Interviewer: The target is the N-terminal domain of the co-chaperone DjlA, from bacteria, and the binder is a small helical protein covering one helix-rich face of it. Here are the two starting sequences.
Target: MFKIFKNMISFSESEQPQEAETDQLQLATGMLLLETAQADGTIQPEEEKRIHAIIRQRFSLSEADSRALIEQARTAQAENLDLYPVTSLVNRHCSNEEKCLLLENVWEIVYADGILDQHEDHLMHKLGTMLHLSHRQLIDAKLRAKEKKGTEKQDR
Starting binder: SDLEELLEAAARVFESAGDERAARRAFRAFRRVYRRVRRRRRSEQGELFFGLLAYYLFIDTAMKRGDLRSVRRYARYIMEVVLKILSQ

Predicted complex (target, then binder):
């Protein structure tokens, strides 16, 4: 039985494994963004808009595809999946630079309401540890997100 | 086993993706099996089970859109993940 299915799959190996893992990374990224937004309770409309914008820019997704990914991430959270498989995937497939950019995006969501609370700050430090990033890298990402928020308020 | 049943259901989706009506029927059967397996194995975690959940969500979206090429592709990925789980 297993040999039959393996043969069936082998005939379809025109696609690369990297594409499959890239799709998983998109879901993982969406789940991390949603997890941080929910750390202070419910997701506010401005936080949801920020998550949508980050996903579209980071993965070059259409509006429809970004909306679908966010709904998929919400459904995955309802399955009570812990963060370890998610951060493990990010660690395996992302460089430190890519992880720092991800943290910057997470800080942008945290700053969406303009106020950082103690629970959000704790979650961010925990996330930085799970992603194997230094305190300096976490702080640098935080400062970059603060600077970007100030620039957006000037309305280019 | 429940994972072997899931593998067979995913294979039927894969083989049926040339015809939307057939693919929709195969997917409804697959979804019932997946939901049962997920419920029975709620405590099982790790990258393979995360991948299985991810591809389930992706194939569900592809079916709603009528994107049969993506349905076939994600069915193949699901089969690969289930085979890896079964080989452990």
């Amino acid at each position: 039985m297993f040999k039959i299915f393996k043969n069936m799959i082998s005939f379809s190996e025109s696609e690369q494994p990297q594409e499959a893992e890239t799709d998983q990374l998109q879901l993982a990224t969406g789940m991390l963004l949603l997890e941080t937004a929910q750390a202070d309770g419910t997701i506010q409309p401005e936080e949801e808009k920020r998550i949508h914008a980050i996903i579209r820019q980071r993965f070059s997704l259409s509006e429809a595809d970004s909306r679908a990914l966010i709904e998929q991430a919400r459904t995955a959270q309802a399955e009570n999946l812990d963060l370890y498989p998610v951060t493990s995937l990010v660690n395996r497939h992302c460089s430190n630079e890519e992880k720092c950019l991800l943290l910057e995006n997470v800080w942008e969501i945290v700053y969406a309401d303009g106020i950082l609370d103690q629970h959000e700050d704790h979650l961010m430090h925990k996330l930085g540890t799970m992603l194997h990033l230094s305190h300096r890298q976490l702080i640098d990402a935080k400062l970059r997100a603060k600077e970007k928020k100030g620039t957006e308020k000037q309305d280019r | 086993s429940d994972l072997e049943e899931l593998l067979e259901a995913a294979a039927r989706v894969f083989e049926s993706a040339g015809d939307e009506r057939a693919a929709r029927r195969a997917f409804r059967a697959f979804r019932r099996v997946y939901r049962r397996v997920r419920r029975r194995r709620r405590s099982e975690q790790g990258e393979l089970f995360f991948g299985l959940l991810a591809y389930y969500l992706f194939i569900d979206t592809a079916m709603k859109r009528g994107d049969l090429r993506s349905v076939r592709r994600y069915a193949r990925y699901i089969m690969e993940v289930v085979l890896k789980i079964l080989s452990q």
What does the covered surface look like?

Designer: It is greasy ground dotted with charge. At one end sit the target's Phe2, Phe5, Met8 and Ile9. Further along, Leu27, Ala28, Met31, Val86 and Leu89 form a second oily patch, with Leu69 and Ala76 nearby. Around these lie acidic Asp23, Asp65 and Glu79, and basic Lys6 and Arg92. The binder's helices 1 and 4 cover the first end, and helix 3 runs over the second. Structures and binding outcomes alike are computer estimates; nothing here has been measured.

Interviewer: Round one puts valine in place of Phe58, on the binder's helix 3. Verdict on that swap?

Designer: In the starting design, Phe58 lies against the target's Asp23, Leu27, Leu69 and Gln72. The predicted verdict is detrimental, by a wide margin, so the starting design remains the incumbent. The model no longer places the binder with confidence, so no new contacts can be read. Probably valine, smaller and not aromatic, fills too little of that space.

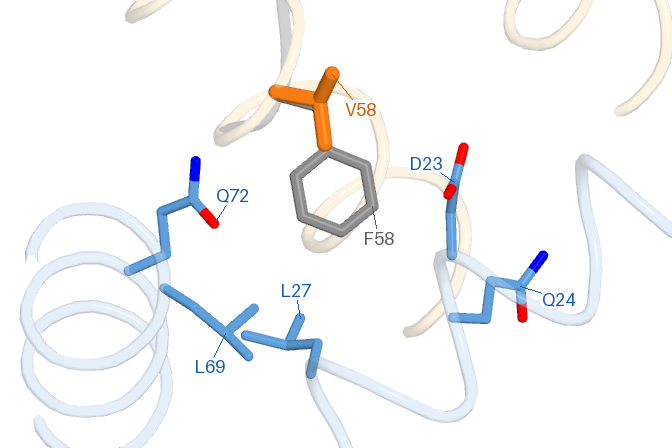
Valine in place of Phe58, laid onto the earlier pose, near target residues Asp23, Gln24, Leu27, Leu69 and Gln72; old side chain gray, new one orange, target blue. The close-ups each come from a single predicted structure, whose polar contacts are dashed; the description keeps to bonds found in a majority of the models.

Interviewer: Round two: glutamine in place of Glu15, on helix 1. Is binding to the target diminished?

Designer: Glu15 rests against the target's Met8. Predicted binding is undiminished, but not improved either, so the incumbent stays. Gln15 keeps the same contact with Met8. The two side chains are close in size, and a neutral partner like methionine presumably has little use for the charge.

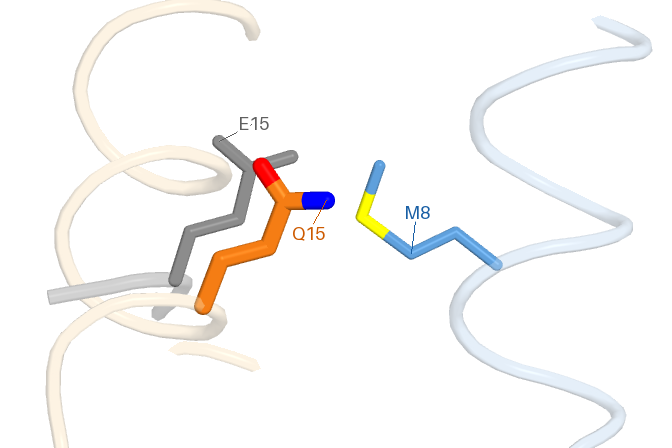
Glutamine in place of Glu15, with the target's Met8.

Interviewer: Round three: phenylalanine in place of Tyr77, on helix 4. Would that make the binder better?

Designer: Tyr77 sits against the target's Ala20. Probably not; the prediction is much worse, and the incumbent holds. The variant has no trustworthy modelled pose. The swap removes only a hydroxyl, and the listed contact with Ala20 doesn't explain why that should cost so much.

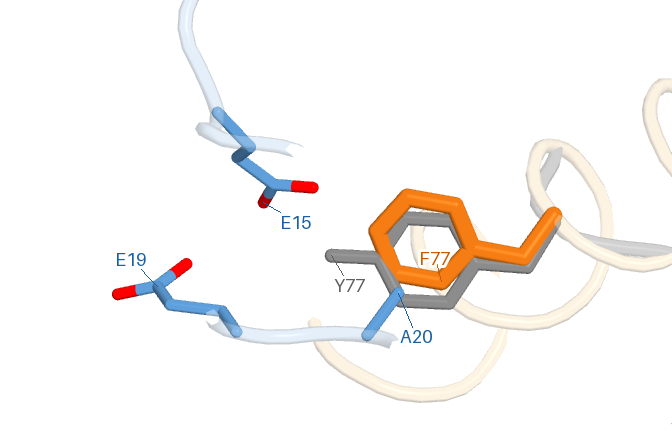
Phenylalanine in place of Tyr77, laid onto the earlier pose, near target residues Glu15, Glu19 and Ala20.

Interviewer: Round four makes two swaps at once: histidine in place of Glu8, on helix 1, and glutamine in place of Arg65, on helix 3. Would the pair bind any differently from the incumbent?

Designer: Glu8 lies against the target's Met1 and Phe5, while Arg65 forms a salt bridge with the target's Asp65. The prediction is yes, far more weakly, so neither swap is kept. The model can't settle on a placement. Glutamine has no charge to offer Asp65, which may contribute, but the round can't divide the blame between the two.

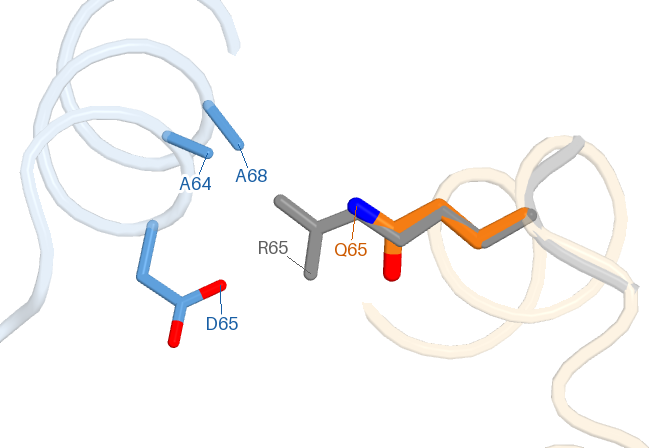
Glutamine in place of Arg65, laid onto the earlier pose, near target residues Ala64, Asp65 and Ala68.

Interviewer: Round five: tyrosine in place of Glu47, on helix 3. Is that deleterious to binding?

Designer: Glu47 hydrogen-bonds to the target's Ser88 and forms a salt bridge with its Arg92. Yes, predicted deleterious, plainly though not drastically, and the incumbent stands. Tyr47's own contacts are too uncertain to describe. A likely reason is that tyrosine carries no negative charge to pair with Arg92.

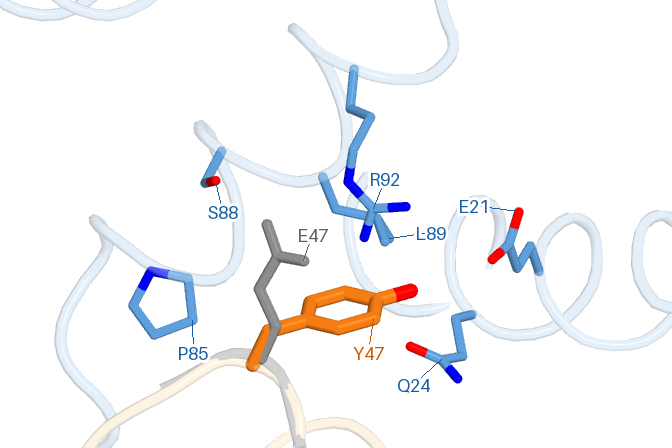
Tyrosine in place of Glu47, laid onto the earlier pose, near target residues Glu21, Gln24, Pro85, Ser88, Leu89 and Arg92.

Interviewer: Round six is another pair: lysine in place of Leu53, on helix 3, and leucine in place of Arg73, on helix 4. Which direction does binding move?

Designer: Leu53 packs against the target's Ala76 and Glu79; Arg73 lies along its Glu15. Predicted binding moves sharply downward, and both swaps are dropped. No dependable pose emerges. One swap puts a charge where a greasy side chain met Ala76, and the other removes a positive charge beside an acid. Either could hurt, and nothing here separates them.

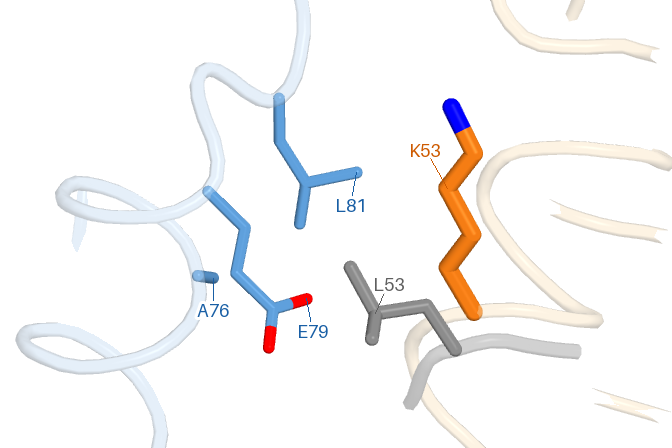
Lysine in place of Leu53, near target residues Ala76, Glu79 and Leu81.

Interviewer: Round seven: glutamate in place of Ser87, near the end of helix 4. Verdict?

Designer: Ser87 has no steady contact with the target. The swap is predicted beneficial, a clear gain, so this variant becomes the incumbent. Glu87 now forms a salt bridge with the target's Lys6. Opposite charges meeting where serine offered nothing is the natural explanation.

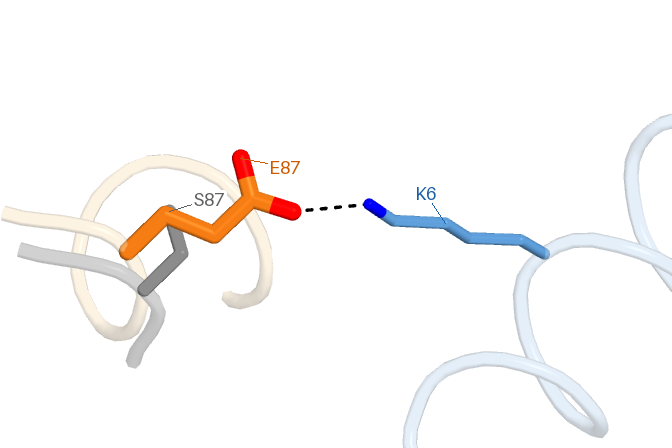
Glutamate in place of Ser87, with the target's Lys6.

Interviewer: Round eight, on that new incumbent: phenylalanine in place of Val81, also on helix 4. Is binding diminished?

Designer: Val81 makes no steady contact with the target either. Yes, predicted binding is greatly diminished, and the incumbent is unchanged. The variant's pose is not reliable. Interface contacts can't explain this one; perhaps the bulkier ring disturbs the binder itself.

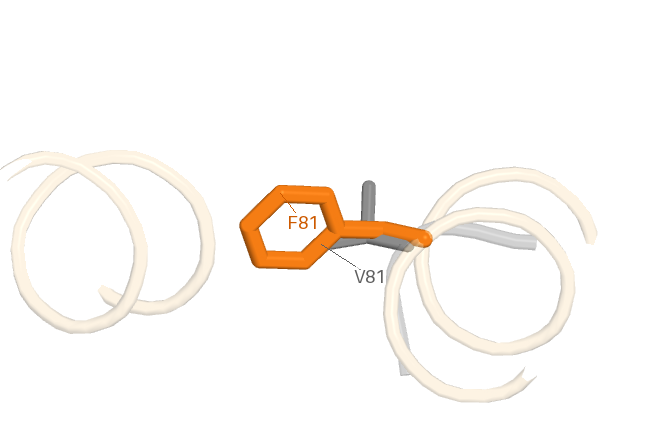
Phenylalanine in place of Val81, laid onto the earlier pose, with no target residue close enough to be drawn.

Interviewer: Round nine returns to an earlier idea: valine in place of Phe58, now with Glu87 present. Would it make this binder better?

Designer: Phe58 still packs against the target's Asp23, Leu69 and Gln72. Probably not; it again looks far worse by prediction, and the incumbent keeps phenylalanine. Once more there is no firm pose to inspect. The same inference serves: valine is too small to replace the aromatic ring, and the added glutamate doesn't change that.

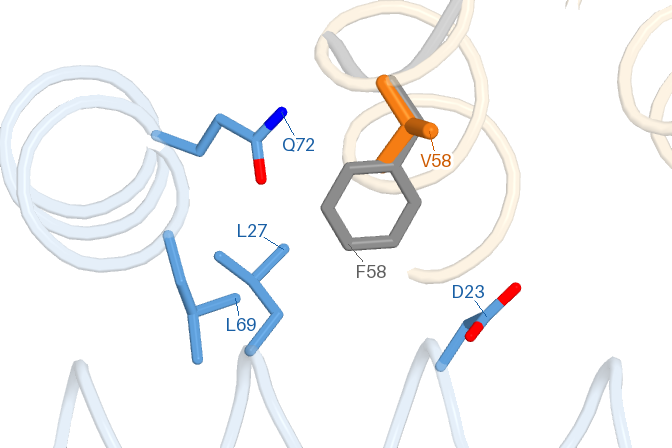
Valine in place of Phe58, laid onto the earlier pose, near target residues Asp23, Leu27, Leu69 and Gln72.

Interviewer: Round ten: phenylalanine in place of Arg76, on helix 4. Would it bind any differently from the incumbent?

Designer: Arg76 lies against the target's Ile9. Yes, far more weakly, according to the prediction, so arginine stays. Phe76 has no confidently modelled contacts. A greasy ring might have been expected to suit isoleucine, so the loss hints that arginine's positive charge matters here, with acidic Glu15 close by on the target.

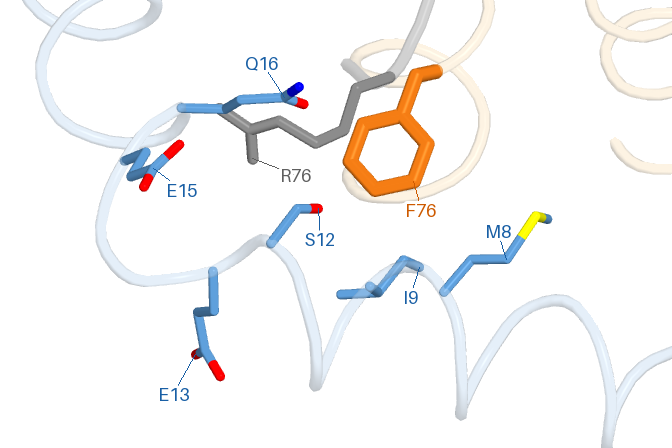
Phenylalanine in place of Arg76, near target residues Met8, Ile9, Ser12, Glu13, Glu15 and Gln16.

Interviewer: Round eleven tries threonine in place of the same Arg76. Is that deleterious?

Designer: The starting contact is the same, Arg76 against the target's Ile9. Yes, predicted deleterious, and again severely; the incumbent is untouched. The pose is too uncertain to show what Thr76 does. Threonine is small and polar where phenylalanine is large and greasy, yet both lack the positive charge, which fits the same inference.

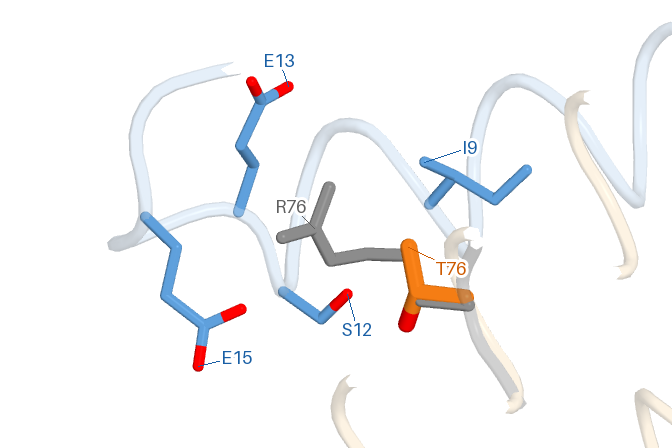
Threonine in place of Arg76, laid onto the earlier pose, near target residues Ile9, Ser12, Glu13 and Glu15.

Interviewer: Round twelve pairs serine in place of Gly46, in the loop before helix 3, with arginine in place of Tyr74, on helix 4. Which direction does binding move?

Designer: Gly46 only grazes the target's Pro85, and Tyr74 hydrogen-bonds to its Asp23. Predicted binding moves strongly upward, and the double variant becomes the incumbent. Arg74 now forms a salt bridge with Asp23, while Ser46 still just grazes Pro85. The binder's Ala54 also gains contacts with Gln24 and Leu27, and Tyr55 with Asp23. The new charge pair is a plausible cause, but the swaps were never separated, so serine's share is unknown.

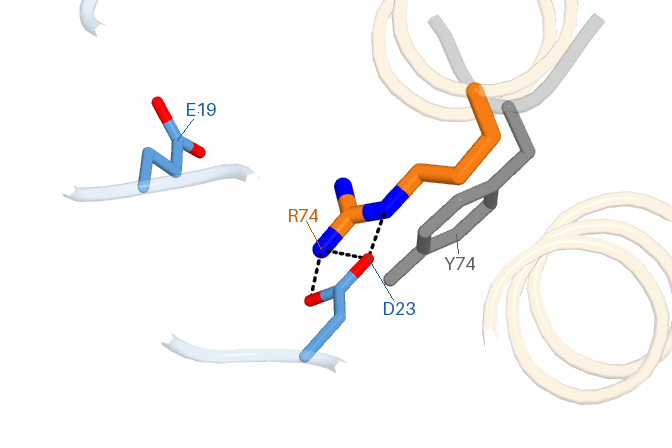
Arginine in place of Tyr74, with target residues Glu19 and Asp23.

Interviewer: Round thirteen, on this newer incumbent: phenylalanine in place of Glu8, on helix 1, plus arginine in place of Glu20, on helix 2. Verdict?

Designer: Glu8 packs against the target's Phe5, and Glu20 has no steady contact with the target. Predicted detrimental, by a large margin, so both glutamates remain. No usable pose results. Both swaps remove a negative charge, but which one does the damage can't be told, and the contacts don't settle it.

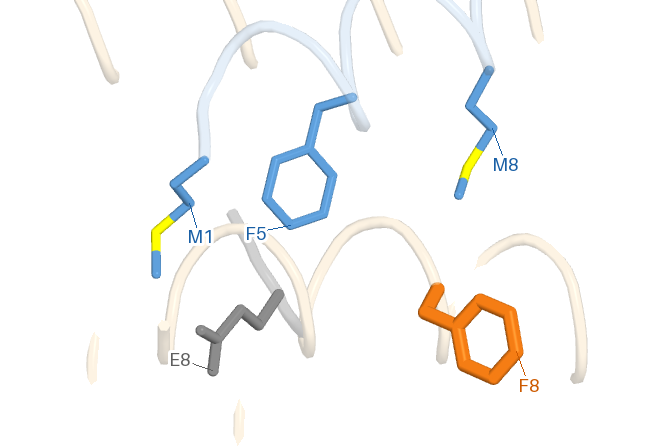
Phenylalanine in place of Glu8, laid onto the earlier pose, near target residues Met1, Phe5 and Met8.

Interviewer: Round fourteen: phenylalanine in place of Ser46 and phenylalanine in place of Leu57, on helix 3. Is binding diminished?

Designer: Ser46 grazes the target's Pro85; Leu57 packs against its Leu27, Gln72, Thr75 and Ala76. Yes, predicted binding is much diminished, and the incumbent holds. The model loses confidence in the placement. Two larger rings may simply not fit, though either alone could be responsible.

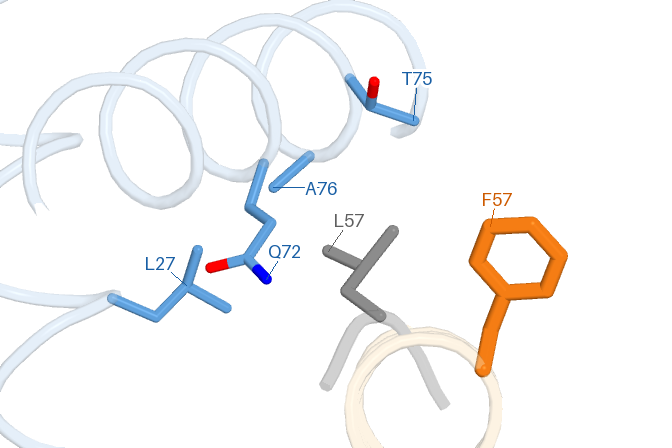
Phenylalanine in place of Leu57, laid onto the earlier pose, near target residues Leu27, Gln72, Thr75 and Ala76.

Interviewer: Round fifteen: asparagine in place of Arg38, on helix 2, and glutamine in place of Leu57. Would the binder be better?

Designer: Arg38 forms a salt bridge with the target's Glu79, and Leu57 has the four contacts just described. Probably not; it looks unchanged by prediction, so the incumbent stays. Asn38 hydrogen-bonds to Glu79 instead, while Gln57 keeps Gln72 and Thr75 but loses Leu27 and Ala76. Polar side chains can still serve these partly polar surroundings, it seems, though one swap could be masking the other.

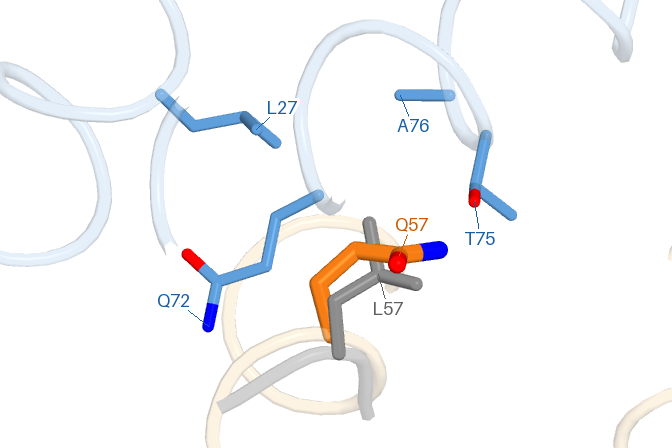
Glutamine in place of Leu57, with target residues Leu27, Gln72, Thr75 and Ala76.

Interviewer: Round sixteen: aspartate in place of Ser46 and phenylalanine in place of Leu83, on helix 4. Any different from the incumbent?

Designer: Ser46 still grazes the target's Pro85, and Leu83 packs against its Phe2. Yes, far more weakly, the prediction says, and neither swap is adopted. No clear pose survives. The larger ring may crowd Leu83's place, or the new charge may be unwelcome in the loop; the pair leaves that open.

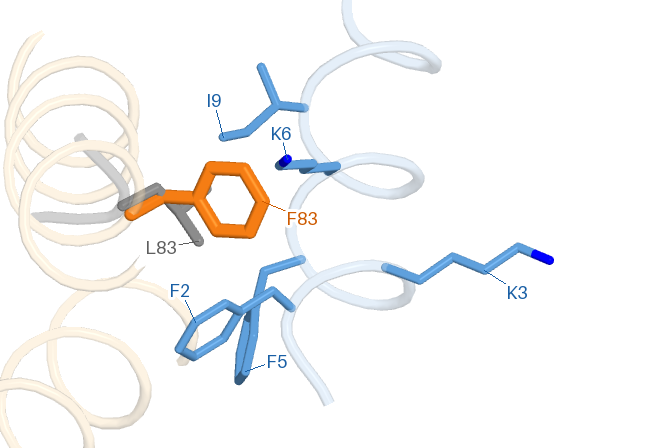
Phenylalanine in place of Leu83, laid onto the earlier pose, near target residues Phe2, Lys3, Phe5, Lys6 and Ile9.

Interviewer: So which design finishes as the overall best?

Designer: The one from round twelve: the starting binder with Ser46, Arg74 and Glu87. It is predicted to be far better than the start.
Final binder: SDLEELLEAAARVFESAGDERAARRAFRAFRRVYRRVRRRRRSEQSELFFGLLAYYLFIDTAMKRGDLRSVRRRARYIMEVVLKILEQ

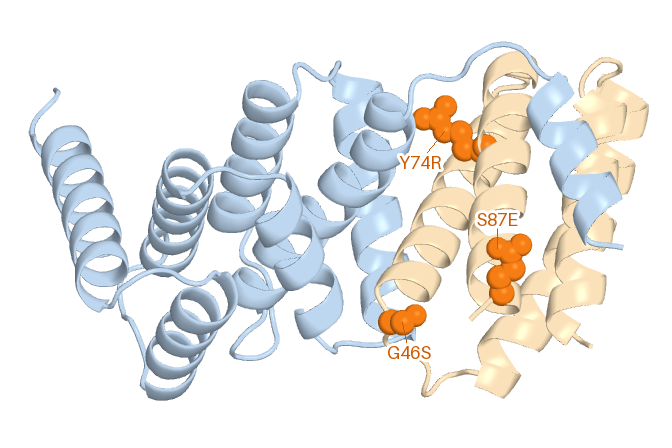
The whole final complex, target pale blue and binder pale orange, with the side chains that differ from the start as orange spheres.

Interviewer: What does this target want from a binder?

Designer: The predictions favor greasy side chains over its oily patches and matched charges around them. On helix 3, Phe58 should stay large and aromatic, since valine fails twice. Phe50 spans the patch around Leu27, Met31, Val86 and Leu89, though no swap tests it. Position 57 seems to tolerate leucine or glutamine, with phenylalanine doubtful.

For charge, the clearest gain is Glu87 facing the target's Lys6. Arg74 facing Asp23 is promising, with its credit shared with Ser46. Glu47 suits Arg92 better than tyrosine does, and Arg76 should keep its positive charge: in the final model it reaches Glu15 as well as Ile9. Position 38 may need only a polar partner for Glu79, and position 15 does equally well with or without its charge.

Avoid trimming Tyr77 to phenylalanine or enlarging Val81, even though the contacts don't say why. Be wary of replacing Glu8, Leu53, Arg65, Arg73 or Leu83, and of phenylalanine or aspartate at 46; those losses all came in pairs, so the warnings are weaker.